Student: The target is a GIY-YIG nuclease superfamily protein from Alphaproteobacteria: MRVDESRCTAAYIMASRRHGTLYTGSALDLIPRVGDHKQGVGSKFVAKYGVTKLVWFEQFMSEARDREYEIKHWNRDWKVELIERSNPDWNDLFPVLSGAELPRRRSGS

The starting binder is a nanobody, numbered sequentially along its chain: QVQLQESGGGLVQPGGSLRLSCAASGFTIRSRNMRWYRQAPGEEREFVAFITGILGVTNYADSVKGRFTISRDNGKNTLYLQMNSLKPEDTAVYFCVADLSPIRESWGQGTQVTVSS

In silico complex, binder last:
Amino acid sequence: MRVDESRCTAAYIMASRRHGTLYTGSALDLIPRVGDHKQGVGSKFVAKYGVTKLVWFEQFMSEARDREYEIKHWNRDWKVELIERSNPDWNDLFPVLSGAELPRRRSGS
Amino acid sequence: QVQLQESGGGLVQPGGSLRLSCAASGFTIRSRNMRWYRQAPGEEREFVAFITGILGVTNYADSVKGRFTISRDNGKNTLYLQMNSLKPEDTAVYFCVADLSPIRESWGQGTQVTVSS
């Protein structure tokens, strides 16, 4: 089954670096929203503090805003723990996300 | 009742391969973030691999990148870990983990993987 998953609602956390400044958000279109953040046009906070690494996200059909609200009100230690459960090295997930539609497929095959 | 049941562990020689399975019941894995963790004797649990729901974005511990592949089959409601080029340091109990919410997770019982000549 083929689905344009880039259009799913998501709650996400951006970081400036490992254990750096964090930004929690939600988006209907995660890929372009994170792209805006990386280009410095997504939020003044993100642009001011260089919060450009996508370090965690979760996608939903309908409930991302509720999840963002919950996480946004967490203290910093809880957000760090959430990130490190699945991403202890604080890798930027955006390169994988932006190519996730065809993860195994080589071009030209 | 949420349950995760791992299988596919066993004894394998260095350089060998195994595929672990994690059958989920009580919830649908399609939209859930899922993880594999492992724990060697006398050590703390450590992250192995992660896959997001829906888009299937993956992240791996540096120690397994290029050797392990996390995947899922939504039709069978099953998460997989393909482990290639196994090394003795991969010996551990491997756990499947489902993220039911940011504060709630479910763990399987684990399956033993032993890499020994």

Where do they meet?

Tutor: The nanobody's CDR2 lies against target Phe57 and Gln59, on a strand, and the helical Leu93, Val96 and Leu97. Residues from CDR1, CDR2 and the framework gather around target Arg85 and Ser86, while CDR3 reaches Ile71 and Trp74. All structures and binding outcomes here are computed, and none is measured.

Student: What happens to affinity when p.Asn33His is introduced into the binder?

Tutor: Predicted affinity falls. Asn33, in CDR1, hydrogen-bonds to the backbone of target Phe57 and rests against Glu58. The variant cannot be placed with confidence, but I infer that a ring fits poorly where a small amide reaches the strand.

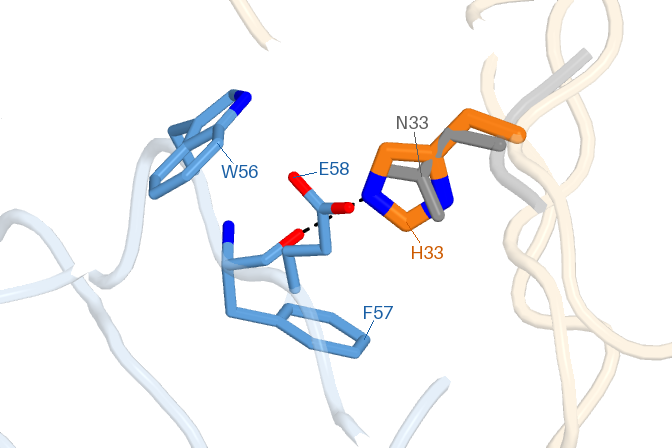
The p.Asn33His change near target Trp56, Phe57 and Glu58, with the old side chain gray, the new one orange and the target blue. In every panel, a dashed line is a polar contact in that particular model; the text goes by what most predictions agree on, which may be fewer bonds.

Student: Does p.Asn59Asp make this a better binder?

Tutor: No, a far worse one, by prediction. Asn59, in CDR2, hydrogen-bonds to target Asn87, Asn91 and the Ser86 backbone, and touches Leu93. No reliable pose emerges with aspartate. It keeps the shape but adds a charge and loses the side-chain hydrogen-bond donor, which this network probably needs.

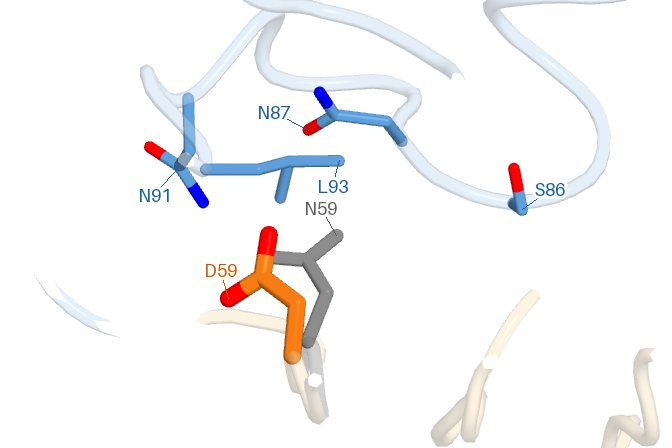
The p.Asn59Asp variant overlaid on the incumbent's pose, with target Ser86, Asn87, Asn91 and Leu93.

Student: Does p.Phe50Thr give the target a stronger partner than the incumbent?

Tutor: No, a much weaker one is predicted. Phe50, in CDR2, lies against target Ser86. The variant's placement is uncertain, though threonine may be too small to fill the space the ring occupies.

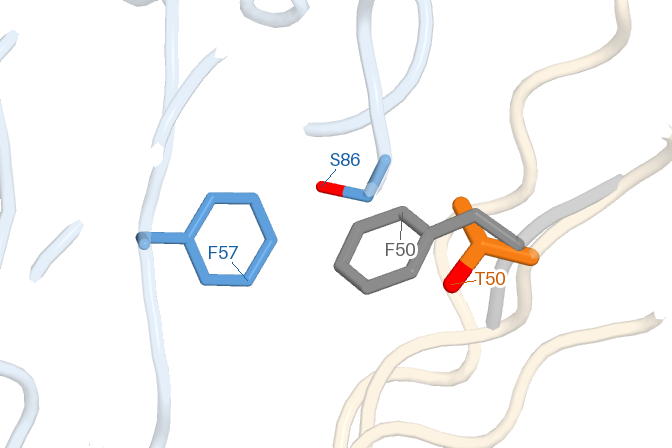
The p.Phe50Thr change with target Phe57 and Ser86.

Student: How would binding shift if the binder took on p.Glu105Asp?

Tutor: It is expected to weaken sharply. Glu105, in CDR3, only grazes target Arg85, and the variant has no dependable pose. Aspartate keeps the charge with less reach, but so faint a contact hardly explains the loss.

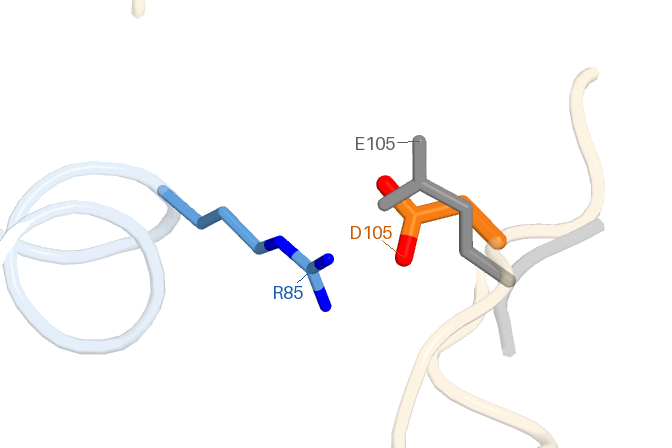
The p.Glu105Asp change with target Arg85.

Student: Is binding better after p.Leu55Asp, or not?

Tutor: It's predicted to be far worse. Leu55, in CDR2, leans on target Glu5 and Gln59, and its backbone hydrogen-bonds to Gln59. The new arrangement is unresolved, but aspartate gives up a nonpolar surface and could be repelled by Glu5.

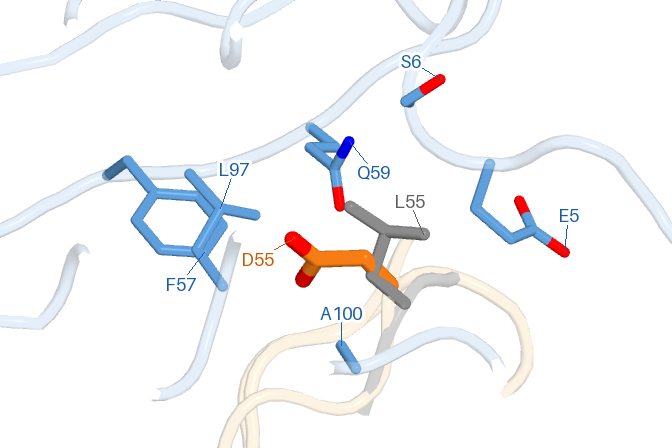
The p.Leu55Asp variant overlaid on the incumbent's pose, with target residues including Glu5 and Gln59.

Student: What happens to affinity with p.Leu55Gly?

Tutor: Computed affinity falls steeply, again without a trustworthy pose. Glycine adds no charge, so repulsion cannot be the whole story at this position. Losing leucine's packing on target Glu5 and Gln59 fits both trials, and glycine may also loosen the loop.

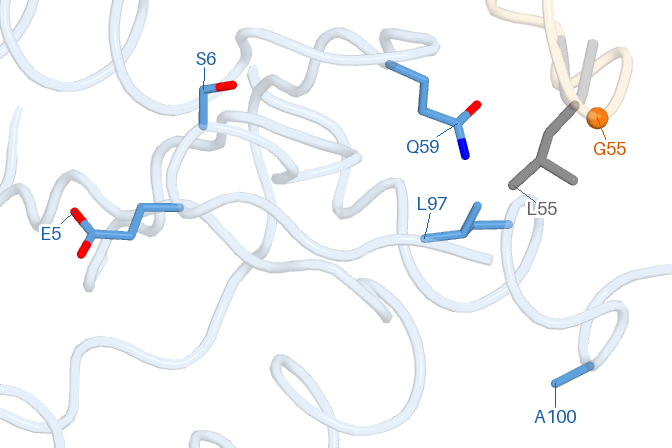
The p.Leu55Gly change with target residues including Glu5, Gln59 and Leu97.

Student: Does p.Phe50Trp improve the binder?

Tutor: Yes, in the prediction it does, and this design becomes the incumbent. Tryptophan keeps phenylalanine's contact with target Ser86 and also reaches Leu93. Alongside the threonine result, that suggests a space that rewards a large aromatic ring extending to the nonpolar side of the helix.

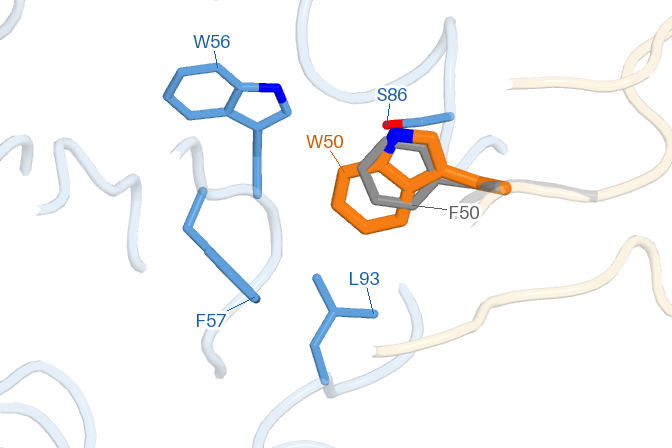
The p.Phe50Trp change with target Trp56, Phe57, Ser86 and Leu93.

Student: With Trp50 carried forward, does p.Leu100Trp make a stronger partner?

Tutor: No, a far weaker one, as modelled. Leu100, in CDR3, just brushes target Glu58 and Arg67. Trp100 makes a backbone hydrogen bond to Arg67, and salt bridges appear from binder Arg32 to target Glu58 and from binder Glu105 to target Arg85. These gains leave the decline unexplained: more contacts need not mean a better design.

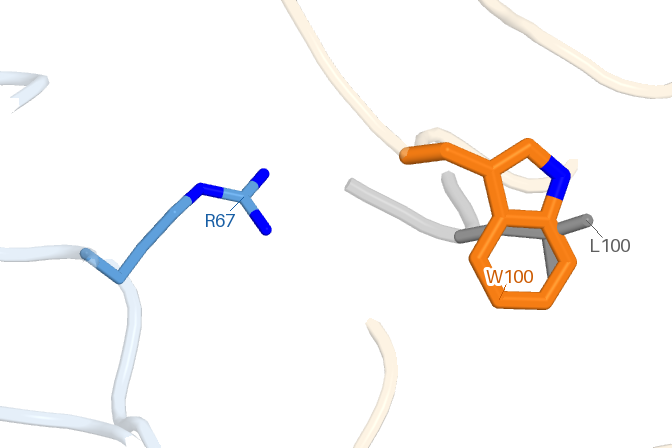
The p.Leu100Trp change with target Arg67.

Student: How would binding shift with p.Ile103Val?

Tutor: It is expected to stay about level, so the incumbent keeps Ile103. Either side chain at this CDR3 position rests on target Trp74, so isoleucine's extra carbon seems dispensable. Binder Arg30 also gains a salt bridge to target Glu5, with no evident net benefit.

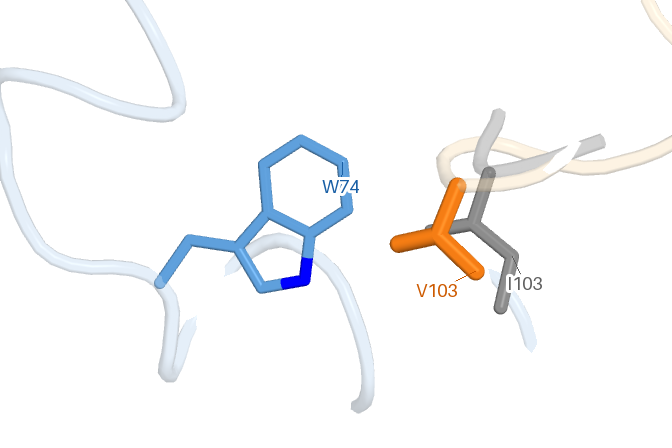
The p.Ile103Val change with target Trp74.

Student: Is binding better after p.Ser31Gly?

Tutor: No, it's computed to be much worse. Ser31, in CDR1, has only a glancing contact with target Gln59, and the variant's position is unclear. The contacts offer little explanation, although glycine might make the loop too flexible.

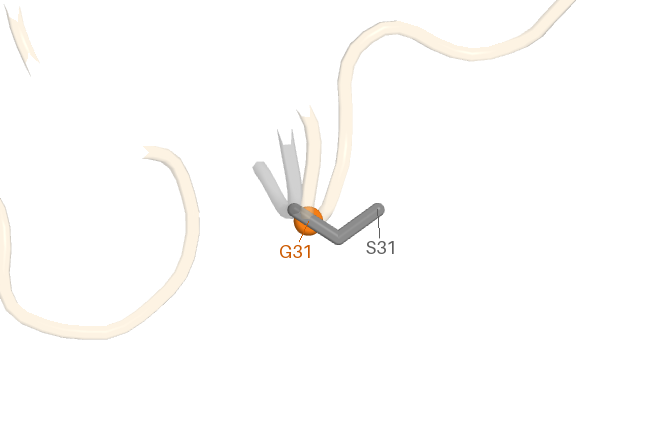
The p.Ser31Gly change, with no target residue near enough to draw.

Student: What does p.Leu55Arg do to affinity?

Tutor: Predicted affinity drops heavily. In the incumbent, Leu55 packs against target Gln59, while arginine yields no convincing pose. With either charge faring badly, as does removing the side chain, the position appears to want nonpolar bulk.

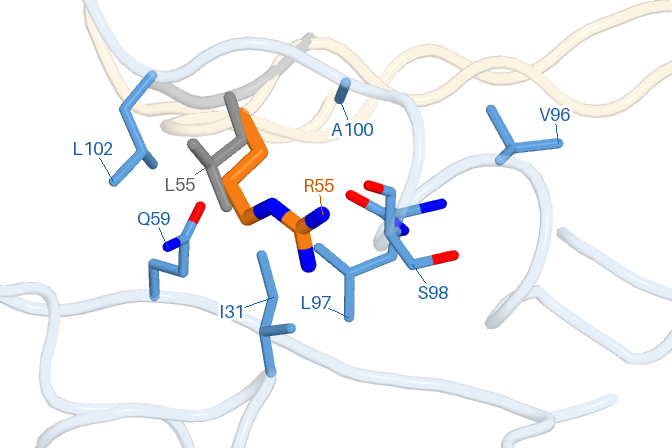
The p.Leu55Arg variant overlaid on the incumbent's pose, with target residues including Gln59, Val96 and Leu97.

Student: Does p.Asn59Ser make a better binder?

Tutor: No, the prediction is a far worse one, and its placement is doubtful. Serine is neutral and can hydrogen-bond, but it is probably too short to link target Ser86, Asn87 and Asn91 as the amide does.

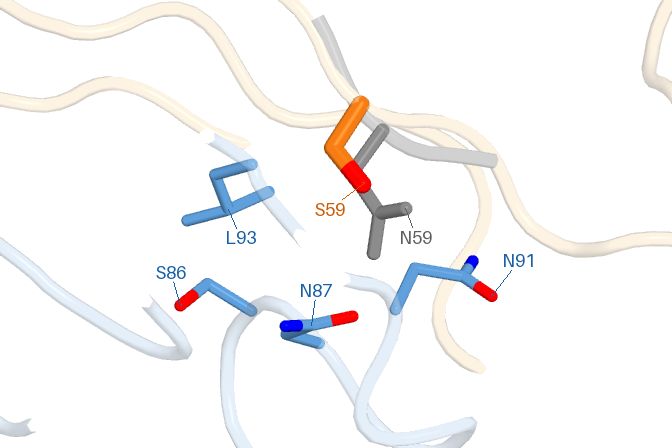
The p.Asn59Ser change with target Ser86, Asn87, Asn91 and Leu93.

Student: Would p.Arg35Lys give the target a stronger partner?

Tutor: No, a much weaker one is expected. Arg35, in CDR1, packs against target Arg85 and Ser86, and the lysine variant has no secure pose. Both are positive, so what matters may be arginine's reach and its broad, flat guanidinium group.

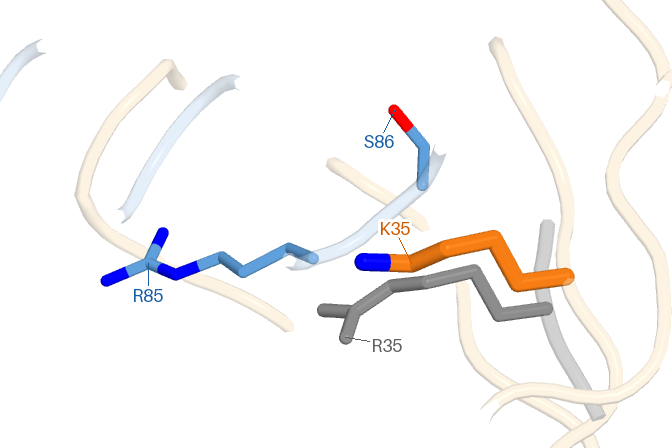
The p.Arg35Lys change with target Arg85 and Ser86.

Student: How would binding shift with p.Asn59Lys?

Tutor: It would weaken greatly, according to the prediction, and the pose is again uncertain. Lysine is long and charged, and its amine cannot accept a hydrogen bond. All three replacements suggest that target Ser86, Asn87 and Asn91 call for asparagine's particular length and its pairing of donor and acceptor.

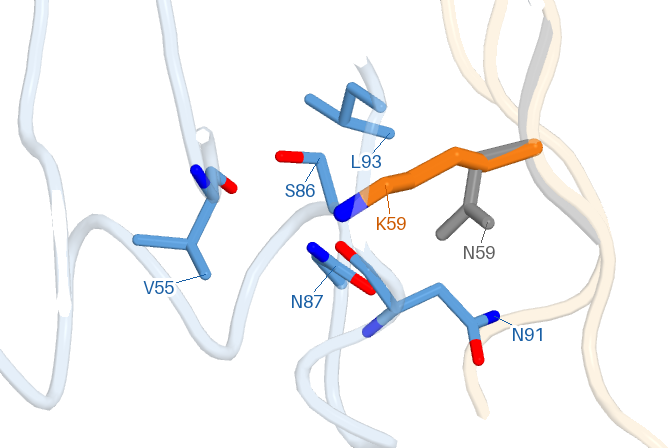
The p.Asn59Lys variant overlaid on the incumbent's pose, with target residues including Ser86, Asn87 and Asn91.

Student: Is binding better after p.Asn33Phe, or not?

Tutor: It's far worse, as computed, with no firm placement. Phenylalanine's side chain cannot replace Asn33's hydrogen bond to the target Phe57 backbone. Histidine, which can hydrogen-bond, also loses ground, so bulk may be a problem too.

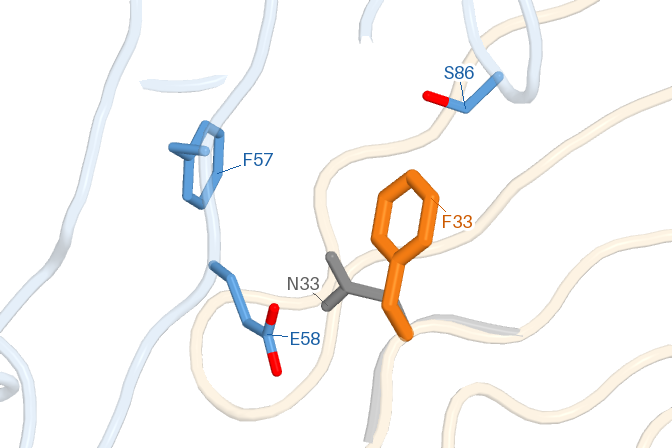
The p.Asn33Phe variant overlaid on the incumbent's pose, with target Phe57, Glu58 and Ser86.

Student: What happens to affinity with p.Leu100Met?

Tutor: Modelled affinity falls. Leucine's light touch on target Glu58 and Arg67 gives way to no lasting contact, although binder Ile54 now meets target Glu5. Since tryptophan also does worse, leucine may help shape CDR3, but the contacts do not settle that.

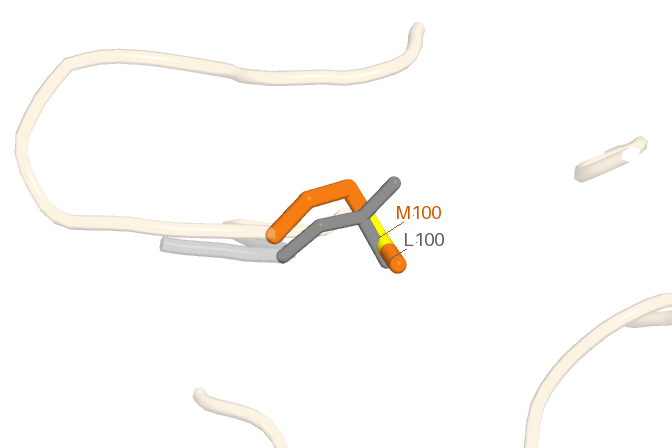
The p.Leu100Met change, with no target residue within drawing range.

Student: Does p.Leu55Ile make this a better binder?

Tutor: Yes, it is predicted to, and it becomes the incumbent. Where leucine packs only on target Gln59, isoleucine also reaches Phe57 and Leu97, and the neighbouring binder Ile54 gains target Phe60. Isoleucine stays nonpolar but branches nearer the backbone, which seems to seat the loop better between strand and helix.

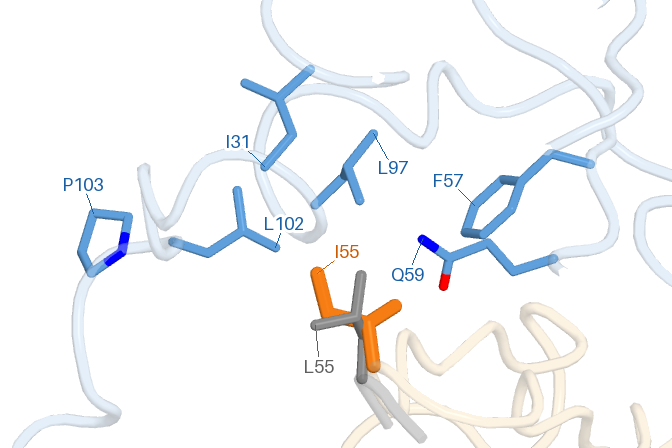
The p.Leu55Ile change with target residues including Phe57, Gln59 and Leu97.

Student: Keeping Trp50 and Ile55, does p.Ile54Leu give a stronger partner?

Tutor: No, a roughly equivalent one is predicted, so Ile54 stays. Leucine at this CDR2 position retains target Gln59 and Phe60 but loses Cys8. Branching apparently matters less here than next door.

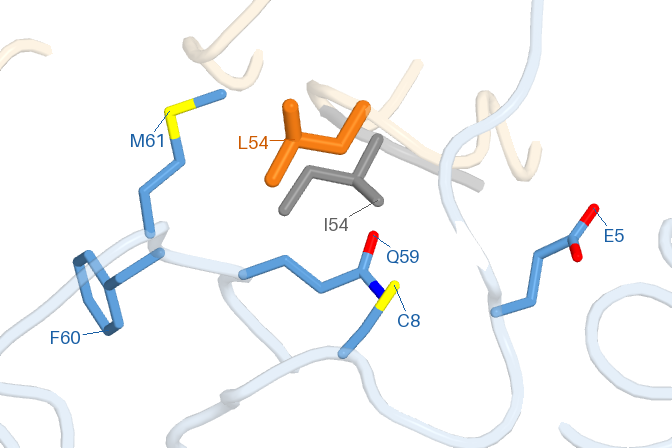
The p.Ile54Leu change with target residues including Cys8, Gln59 and Phe60.

Student: Which design is best overall?

Tutor: The one carrying p.Phe50Trp and p.Leu55Ile. It is predicted to bind far better than the start, with moderate confidence in its modelled interface. Its sequence is: QVQLQESGGGLVQPGGSLRLSCAASGFTIRSRNMRWYRQAPGEEREFVAWITGIIGVTNYADSVKGRFTISRDNGKNTLYLQMNSLKPEDTAVYFCVADLSPIRESWGQGTQVTVSS

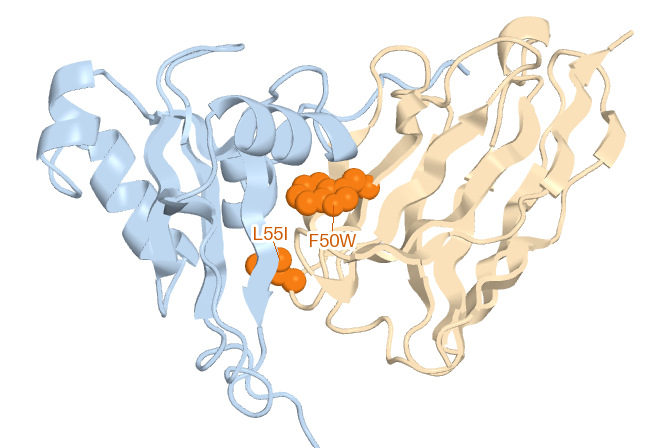
The final complex, with the target pale blue, the binder pale orange and the changed side chains as orange spheres.

Student: What does this target want from a binder?

Tutor: The predictions favor nonpolar packing from CDR2: a large aromatic at binder position 50 against target Ser86 and Leu93, and isoleucine at 55 against target Phe57, Gln59 and Leu97. They also favor keeping binder Asn59 for target Ser86, Asn87 and Asn91, binder Asn33 for the target Phe57 backbone, and binder Arg35 against target Arg85 and Ser86.

Binder position 54 accepts isoleucine or leucine, and 103 accepts isoleucine or valine. Binder Tyr37, Phe47, Thr52, Val57 and Pro102 also make contacts, but no trial tests them.

The predictions argue against rings at binder position 33, a small side chain at 50, and charge or glycine at 55. They also caution against treating binder Ser31, Leu100 and Glu105 as free to vary just because they hardly touch the target. Even conservative swaps, such as lysine for Arg35 or aspartate for Glu105, carry a large predicted cost.